# Replacements at a nanobody interface with UPF0102 protein GA0061081_1179

The surface that this nanobody covered on its target, the UPF0102 protein GA0061081_1179, was built from leucine-rich strands, two helical segments and neighbouring loops. Each step below made one replacement in the running best and compared the variant with it, giving a ranked series. All structures and binding outcomes were computational predictions, and none was measured.

Target sequence: MVKLNLIQKANKKQIGEYYENIACQYLLKHGLILLAHNIQFRIGELDLIMLDNKCLVFIEVRYRKNANFGDAEMTVTLNKQNKIKHAAQLWMIEQNLNIENTEFRFDIFAITGKSQKWIINAF

Starting nanobody (VHH) sequence: QLQLVESGGGLVQAGGSLRLSCTASGSTFLMGWFRQGPGKEREFVAVIDVSRGETYYVDSVKGRFTISRDNAKNTLYLQMNSLKSEDTAVYYCAAIATLRDLFKIYWGKGTRVTVSS

Predicted starting complex, target first:
């Protein structure tokens, strides 16, 4: 039997996936349907893409360990918002959706320690 | 109109295994499994993106259930291992054929899985 040296959850990618899973599980319990996750384009990326009834929802997941890390980690900058919006447009085009006829929105799922806040229509 | 036909449900002892199947009558963008236990609301189990093969599972089944698809047969599978009494439910196949169809979700009639202790 080999003792594994557990590499702590310090890996940035593993930490991001952990919090994205928390967000996704919460939203699934609230009746949203997962369409895609971790969609990457050169111009930007999309954490979660879900369906809320007839509305396509692009969810950005933000995390901070506690309130002492300030609001900067929970704020989605205008530059980041534009990257998310551009990635969403590319994804919708890839799916052959007409953006003008598709109901969609951008939400933020904010996690502070063990507290969770789902911010609908965040930007 | 997309049709979904499930099979493979049954009675199984705890710790046992079952494989569910769902055959789709046409093309799909997304396929998945949901379940409804006694006195519970229908809940998500697993999903697979047909084009990229990306999978996602509810935490309670991770490591025990495996979703997969045979593209040639247009058939979705759910391999269920290490079954628990909490897995007792009617299991539903679900699919989205195309997002252009106003996000219409197609459902099978369901197949019952009973896990005895």
């Amino acid at each position: 039997m080999v003792k594994l040296n557990l590499i702590q959850k310090a890996n940035k990618k593993q930490i991001g996936e952990y919090y994205e899973n928390i967000a996704c599980q919460y939203l699934l319990k609230h009746g949203l349907i997962l369409l895609a996750h971790n969609i990457q384009f050169r111009i930007g990326e999309l954490d979660l893409i879900m369906l809320d009834n007839k509305c396509l929802v692009f969810i950005e997941v933000r995390y901070r360990k506690n309130a002492n890390f300030g609001d900067a980690e929970m704020t989605v900058t205008l530059n980041k918002q534009n990257k998310i919006k551009h990635a969403a447009q590319l994804w919708m085009i890839e799916q052959n959706l007409n953006i003008e006829n598709t109901e969609f929105r951008f939400d933020i799922f904010a996690i502070t320690g063990k507290s969770q806040k789902w911010i609908i229509n965040a930007f | 109109q997309l049709q979904l036909v499930e099979s493979g449900g049954g009675l199984v002892q705890a710790g046992g295994s079952l494989r569910l199947s769902c055959t789709a009558s046409g093309s799909t963008f997304l396929m998945g499994w949901f379940r409804q236990g006694p006195g519970k609301e229908r809940e998500f189990v697993a999903v697979i993106d047909v084009s990229r093969g990306e999978t996602y599972y509810v935490d309670s089944v991770k490591g025990r259930f495996t979703i997969s698809r045979d593209n040639a047969k247009n058939t979705l599978y759910l391999q269920m291992n290490s079954l628990k009494s909490e897995d007792t439910a009617v299991y539903y196949c679900a699919a989205i054929a195309t997002l252009r169809d106003l996000f219409k979700i197609y459902w099978g009639k369901g197949t019952r899985v009973t896990v005895s202790s």

Residues are numbered sequentially along each chain, not by an antibody scheme.

In the starting model, binder Phe44, Tyr56, Tyr57, Asp59 and Lys62 met the target helix bearing Asn21, Cys24, Gln25 and Leu28. Binder Leu30, Phe103 and Ile105 lay against the strands. Binder Phe29, Leu99 and Arg100 reached the target's Trp91 helix and the loop after it.

## Step 1: R52A

Replacing binder Arg52 with alanine made the modelled interface deteriorate sharply, and the starting design remained the running best. The arginine had only grazed target Ile39, yet the alanine variant could not be placed reliably on the target. So faint a contact did not explain so large a loss. Arg52 may have mattered through its charge or by supporting its own loop.

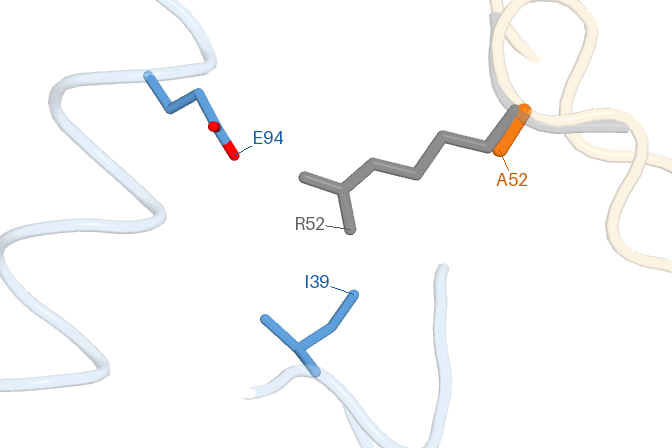
R52A near target Ile39 and Glu94, with the variant laid onto the earlier design's pose, the old side chain in gray, the new one in orange and target residues in blue. Each close-up shows one of several predicted models, with close polar atoms joined by dashes; some don't hold up in repeat predictions, and the text doesn't count them.

## Step 2: D49Q

With glutamine in place of binder Asp49, the modelled interface improved greatly, and the variant became the running best. Aspartate had made no consistent contact, and glutamine only brushed target Leu35. Elsewhere, target Gln25 gained packing from binder Tyr56 and a hydrogen bond from binder Asp59, while binder Phe29 and Leu30 eased away from target Gln95 and Leu35, respectively.

A carboxylate is costly to shield from water. The benefit may therefore have come from removing a charge beside a nonpolar strand, allowing the binder to settle against the helix.

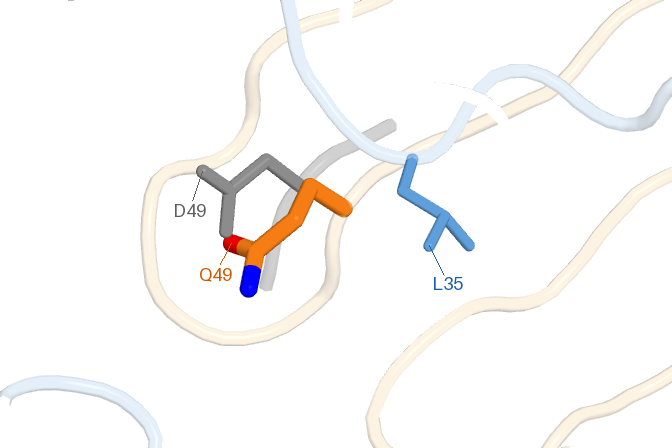
D49Q beside target Leu35.

## Step 3: I96F

The modelled interface deteriorated severely when binder Ile96 became phenylalanine, so the replacement was dropped. Isoleucine had lightly touched target Leu35 and Leu51. The ring packed against both and against target Ile33, and binder Leu30 regained its contact with Leu35. Added contact thus accompanied a poorer result, possibly because the bulky ring disturbed the seating of the rest of the binder.

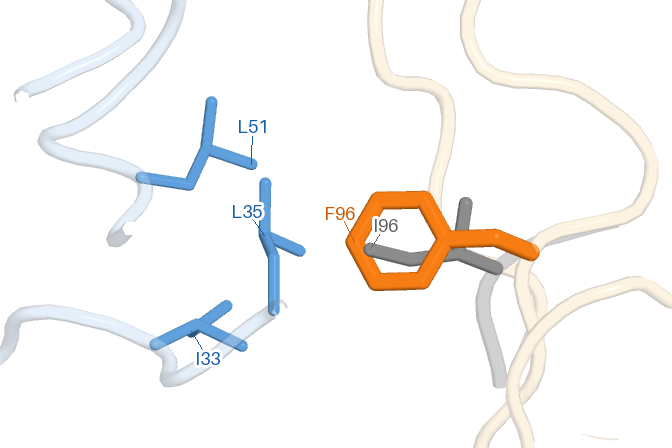
I96F with target Ile33, Leu35 and Leu51.

## Step 4: L30M

Methionine at binder position 30 caused the modelled interface to deteriorate, and Leu30 was retained. The leucine had skimmed target Ile33, Leu34 and Leu35, whereas methionine rested against Leu34 and Leu35. Binder Phe34 also gained packing on target Ile33. These contacts did not account for the decline, although a flexible chain may have supported the binder loop less well than branched leucine.

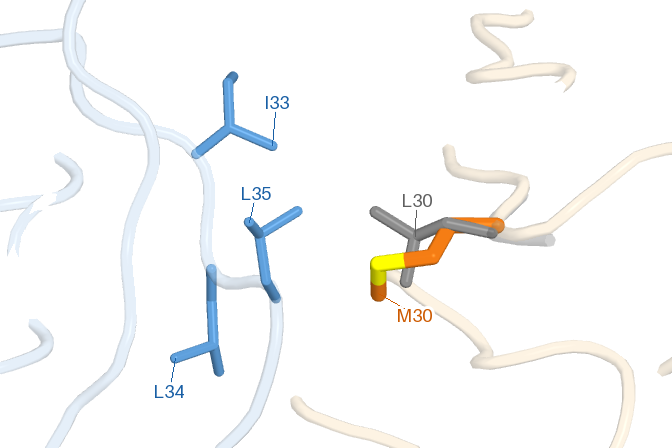
L30M alongside target Ile33, Leu34 and Leu35.

## Step 5: Y56M

Binder Tyr56 was replaced with methionine, and the modelled interface deteriorated, leaving the running best unchanged. Tyrosine had formed hydrogen bonds to target Asn21 and Gln25 while packing against Cys24, Gln25, Leu28 and Leu34, thereby bridging helix and strand. Methionine kept only the packing on Cys24 and Leu34. Its narrow side chain apparently could not cover the surface that the ring had spanned.

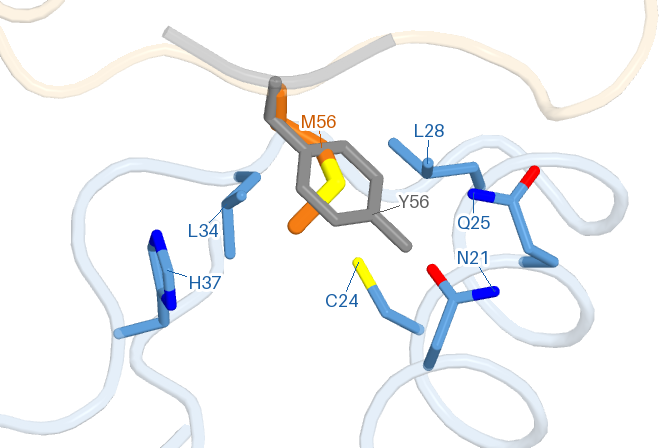
Y56M among target Asn21, Cys24, Gln25, Leu28, Leu34 and His37.

## Step 6: Y56E

Glutamate at the same binder position brought a steep deterioration of the modelled interface and was discarded. In place of tyrosine's hydrogen bonds and broad packing, there was no dependable arrangement of the complex from which to read contacts. A reasonable inference is that losing the ring was compounded by bringing a negative charge toward nonpolar target Cys24, Leu28 and Leu34.

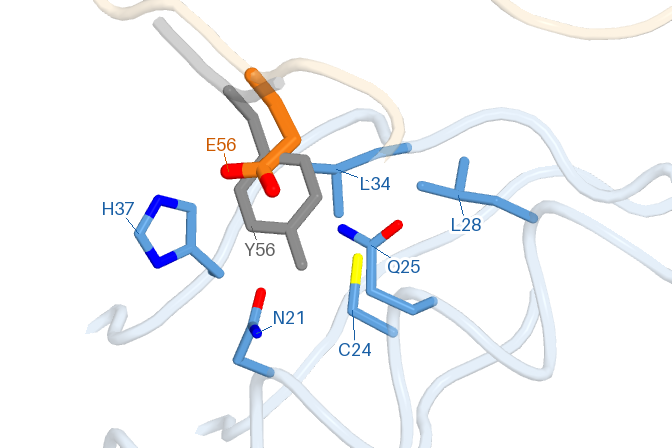
Y56E with target Asn21, Cys24, Gln25, Leu28, Leu34 and His37.

## Step 7: F103G

Changing binder Phe103 to glycine improved the modelled interface, and the running best now carried both D49Q and F103G. Just before this step, the phenylalanine had packed against target Lys54. Glycine made only glancing contact with target Leu51, Asn53 and Lys54, while neighbouring binder Leu102 took up packing on Lys54. Removing the ring may have relieved crowding at this polar target loop, or glycine's backbone freedom may have let the binder loop fit more comfortably.

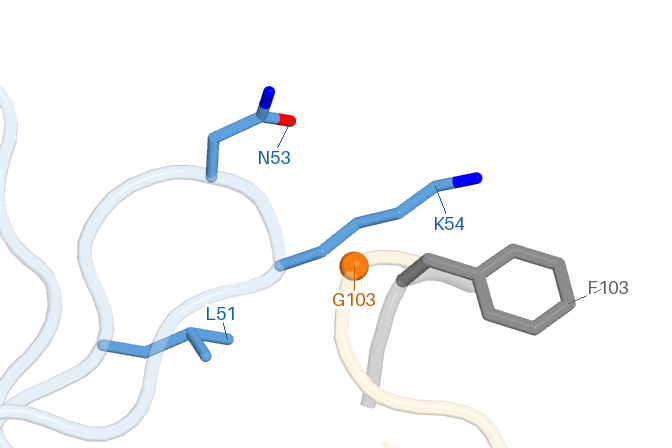
F103G near target Leu51, Asn53 and Lys54.

## Step 8: G103Y

When binder Gly103 was changed to tyrosine, the modelled interface deteriorated, so glycine stayed. Where glycine had hardly met the target, tyrosine leaned on target Lys54, and binder Leu102 lost its contact with that residue. Both aromatic residues had now ranked below glycine, suggesting that a large ring suited this position poorly, with or without a hydroxyl.

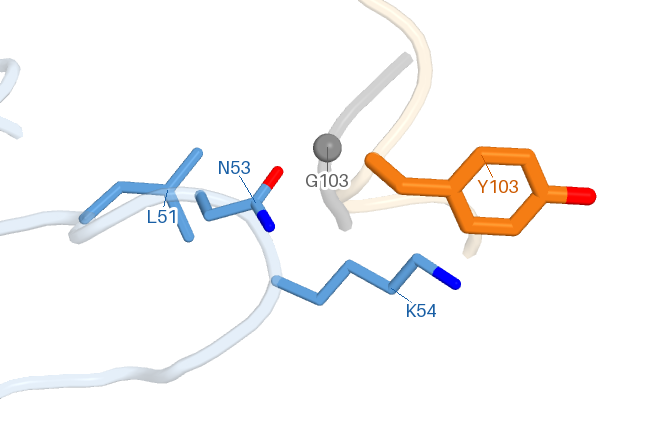
G103Y beside target Leu51, Asn53 and Lys54.

## Step 9: R100M

Exchanging binder Arg100 for methionine left the modelled interface essentially unchanged, and the running best kept arginine. A hydrogen bond to the backbone of target Asn96 gave way to light contact with Gln95, Asn96 and Leu97, and binder Leu99 stopped packing on target Leu97. The bond seemed to contribute little, as often happens where water can serve as an alternative partner.

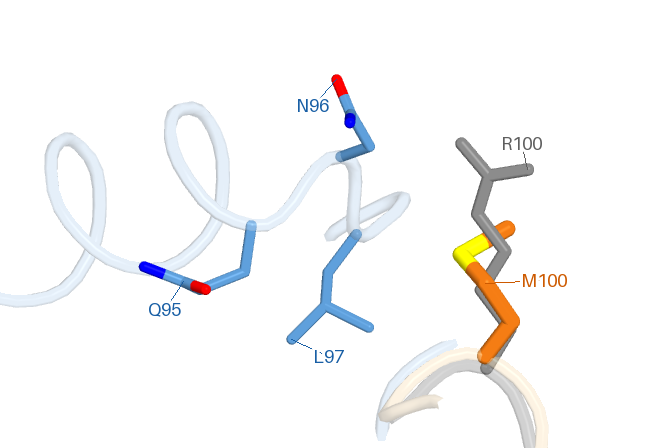
R100M with target Gln95, Asn96 and Leu97.

## Step 10: Y56S

A large deterioration of the modelled interface followed the replacement of binder Tyr56 with serine, which was not kept. Tyrosine's hydrogen bonds and packing disappeared, leaving only faint contact with target Leu34 and His37. Serine also has a hydroxyl, but holds it close to the backbone, and was presumably too short either to reach the helix or to fill the vacated space.

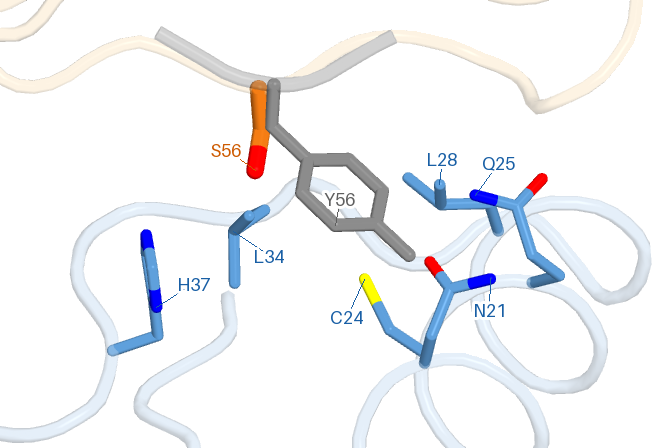
Y56S among target Asn21, Cys24, Gln25, Leu28, Leu34 and His37.

## Step 11: L99F

Phenylalanine in place of binder Leu99 made the modelled interface deteriorate, and leucine remained. Leucine had nestled against target Leu35, Trp91, Gln95 and Leu97. The ring kept the others but lost Leu35, and binder Leu102 lost its packing on target Lys54. Since both side chains are hydrophobic, the likely difference was shape, with branched leucine better fitting the junction of strand, helix and loop.

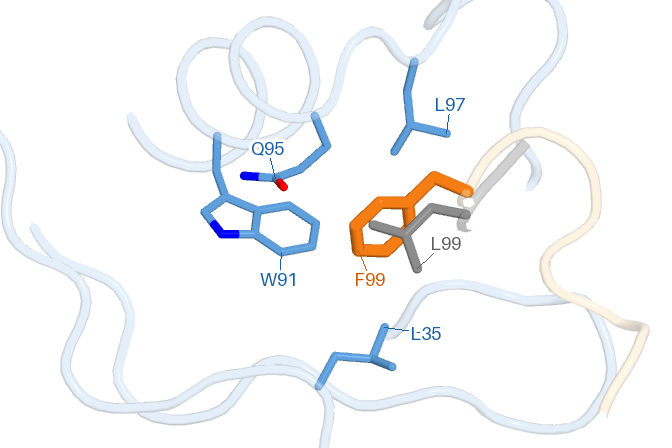
L99F with target Leu35, Trp91, Gln95 and Leu97.

## Step 12: Q49M

The modelled interface held steady when binder Gln49 became methionine, so glutamine was carried forward. Methionine packed against target Leu35, which glutamine had merely brushed, without evident benefit. That a polar and a nonpolar neutral residue performed alike supported the inference that step 2 owed more to removing aspartate than to any particular glutamine contact.

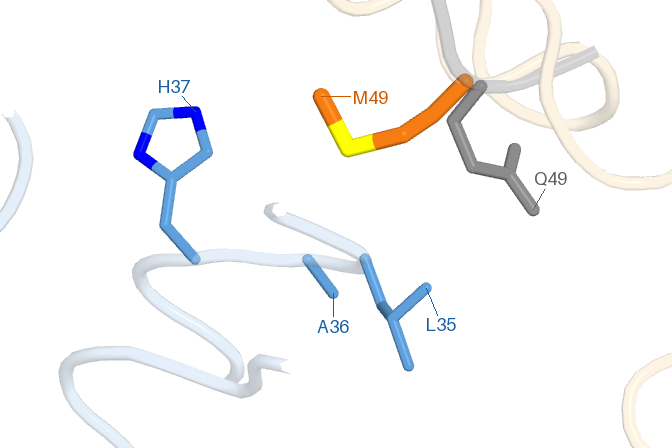
Q49M alongside target Leu35, Ala36 and His37.

## Step 13: L102G

Replacing binder Leu102 with glycine made little difference to the modelled interface, and the running best stood. Leucine had packed against target Leu51, Lys54 and Leu56, whereas glycine only grazed Leu51, Asn53 and Lys54. Binder Phe34 gained packing on target Ile33, which may have compensated. The result cautioned against attributing steps 7, 8 and 11 simply to the contact between binder Leu102 and target Lys54.

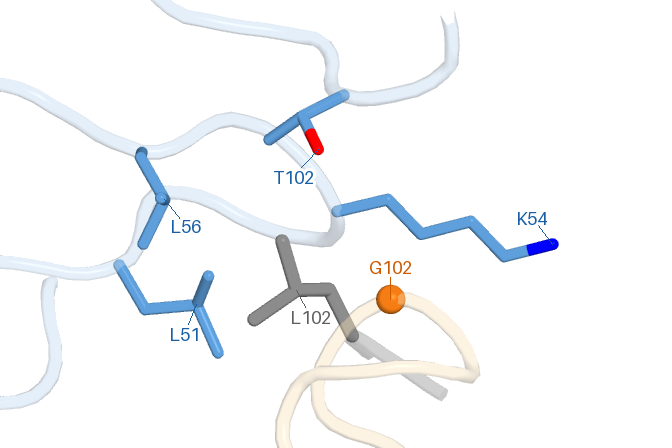
L102G near target Leu51, Lys54, Leu56 and Thr102.

## Step 14: Y56F

With phenylalanine replacing binder Tyr56, the modelled interface stayed about level, and tyrosine was retained. The hydrogen bonds to target Asn21 and Gln25 vanished, as did the packing of binder Leu99 on target Leu97, but the ring still covered target Cys24, Gln25, Leu28 and Leu34. Because this replacement removed only the hydroxyl, it pointed to aromatic packing as tyrosine's main contribution.

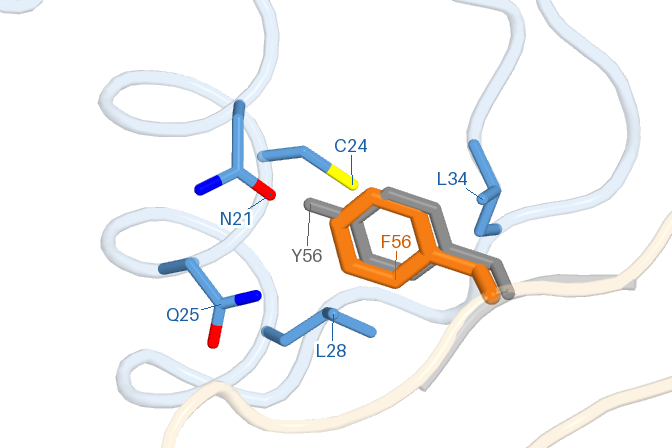
Y56F with target Asn21, Cys24, Gln25, Leu28 and Leu34.

## Step 15: Y56T

Threonine at binder position 56 led the modelled interface to deteriorate and was set aside. Of tyrosine's hydrogen bonds and packing, only the packing on target Leu34 survived. Threonine and methionine both preserved some nonpolar contact and suffered less than serine or glutamate, while phenylalanine preserved the packing and held level. This order was consistent with a need for broad hydrophobic coverage.

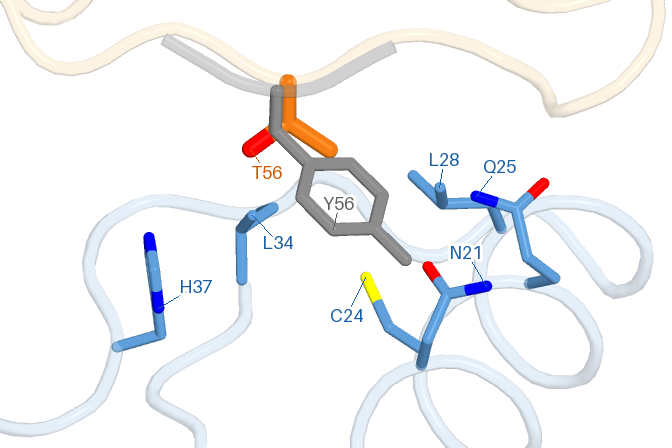
Y56T among target Asn21, Cys24, Gln25, Leu28, Leu34 and His37.

## Step 16: I96V

Shortening binder Ile96 to valine left the modelled interface much as it was, and isoleucine stayed. Its marginal contacts with target Ile33, Leu35 and Leu51 were lost, and valine formed no lasting ones. Taken with step 3, this suggested that the position tolerated a slightly smaller side chain far more readily than a larger one.

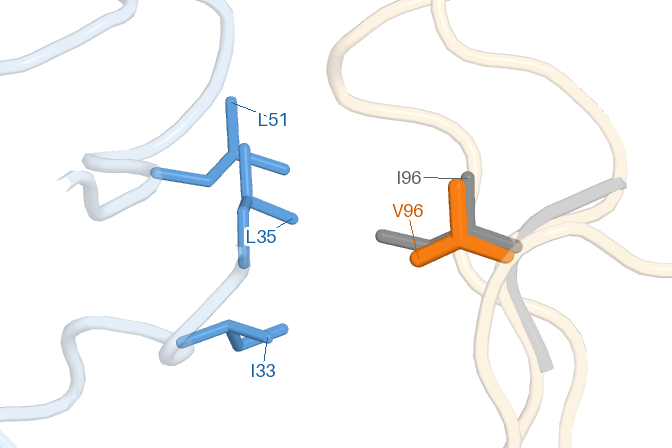
I96V near target Ile33, Leu35 and Leu51.

## Step 17: R100I

No appreciable change in the modelled interface came from replacing binder Arg100 with isoleucine, and the running best was kept. The hydrogen bond to the backbone of target Asn96 was exchanged for a slight touch on Leu97. As with methionine, neither that bond nor the positive charge appeared necessary.

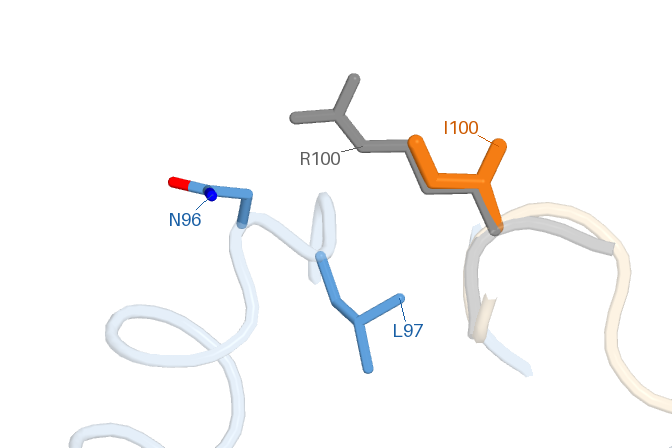
R100I beside target Asn96 and Leu97.

## The overall best design and what the target favors

The best design carried D49Q and F103G. Its modelled interface was greatly improved over the start and was predicted with confidence.

Final nanobody sequence: QLQLVESGGGLVQAGGSLRLSCTASGSTFLMGWFRQGPGKEREFVAVIQVSRGETYYVDSVKGRFTISRDNAKNTLYLQMNSLKSEDTAVYYCAAIATLRDLGKIYWGKGTRVTVSS

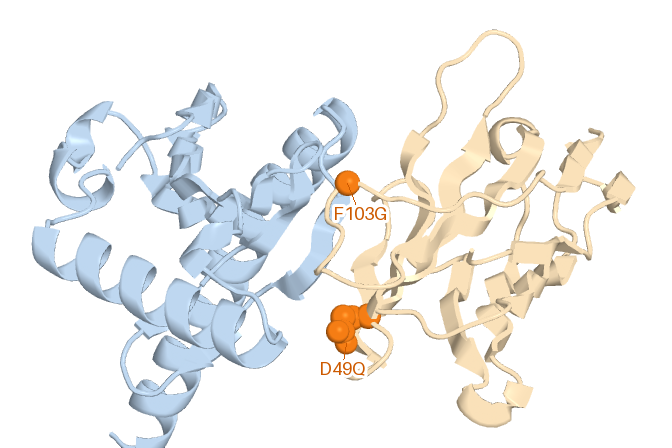
The whole final complex, with the target in pale blue, the binder in pale orange and the changes from the start, D49Q and F103G, as orange spheres.

The predictions favored an interface carried by an aromatic ring at binder position 56 and leucine at 99. Tyrosine or phenylalanine at 56 covered target Cys24, Gln25, Leu28 and Leu34, while Leu99 fitted among target Leu35, Trp91, Gln95 and Leu97. Binder Phe44, Tyr57, Asp59, Lys62 and Ile105 supplied further contacts, but their importance was not tested.

Around this core, the predictions favored a neutral residue such as glutamine or methionine at binder position 49, glycine at 103, isoleucine or valine at 96, and leucine over methionine at 30. They also favored keeping Arg52 despite its slight contact, whereas positions 100 and 102 tolerated the replacements tried. The choices to avoid, by these predictions, were aspartate at 49, alanine at 52, nonaromatic residues at 56, and aromatic rings at 96, 99 or 103, even where a ring added contact with the target.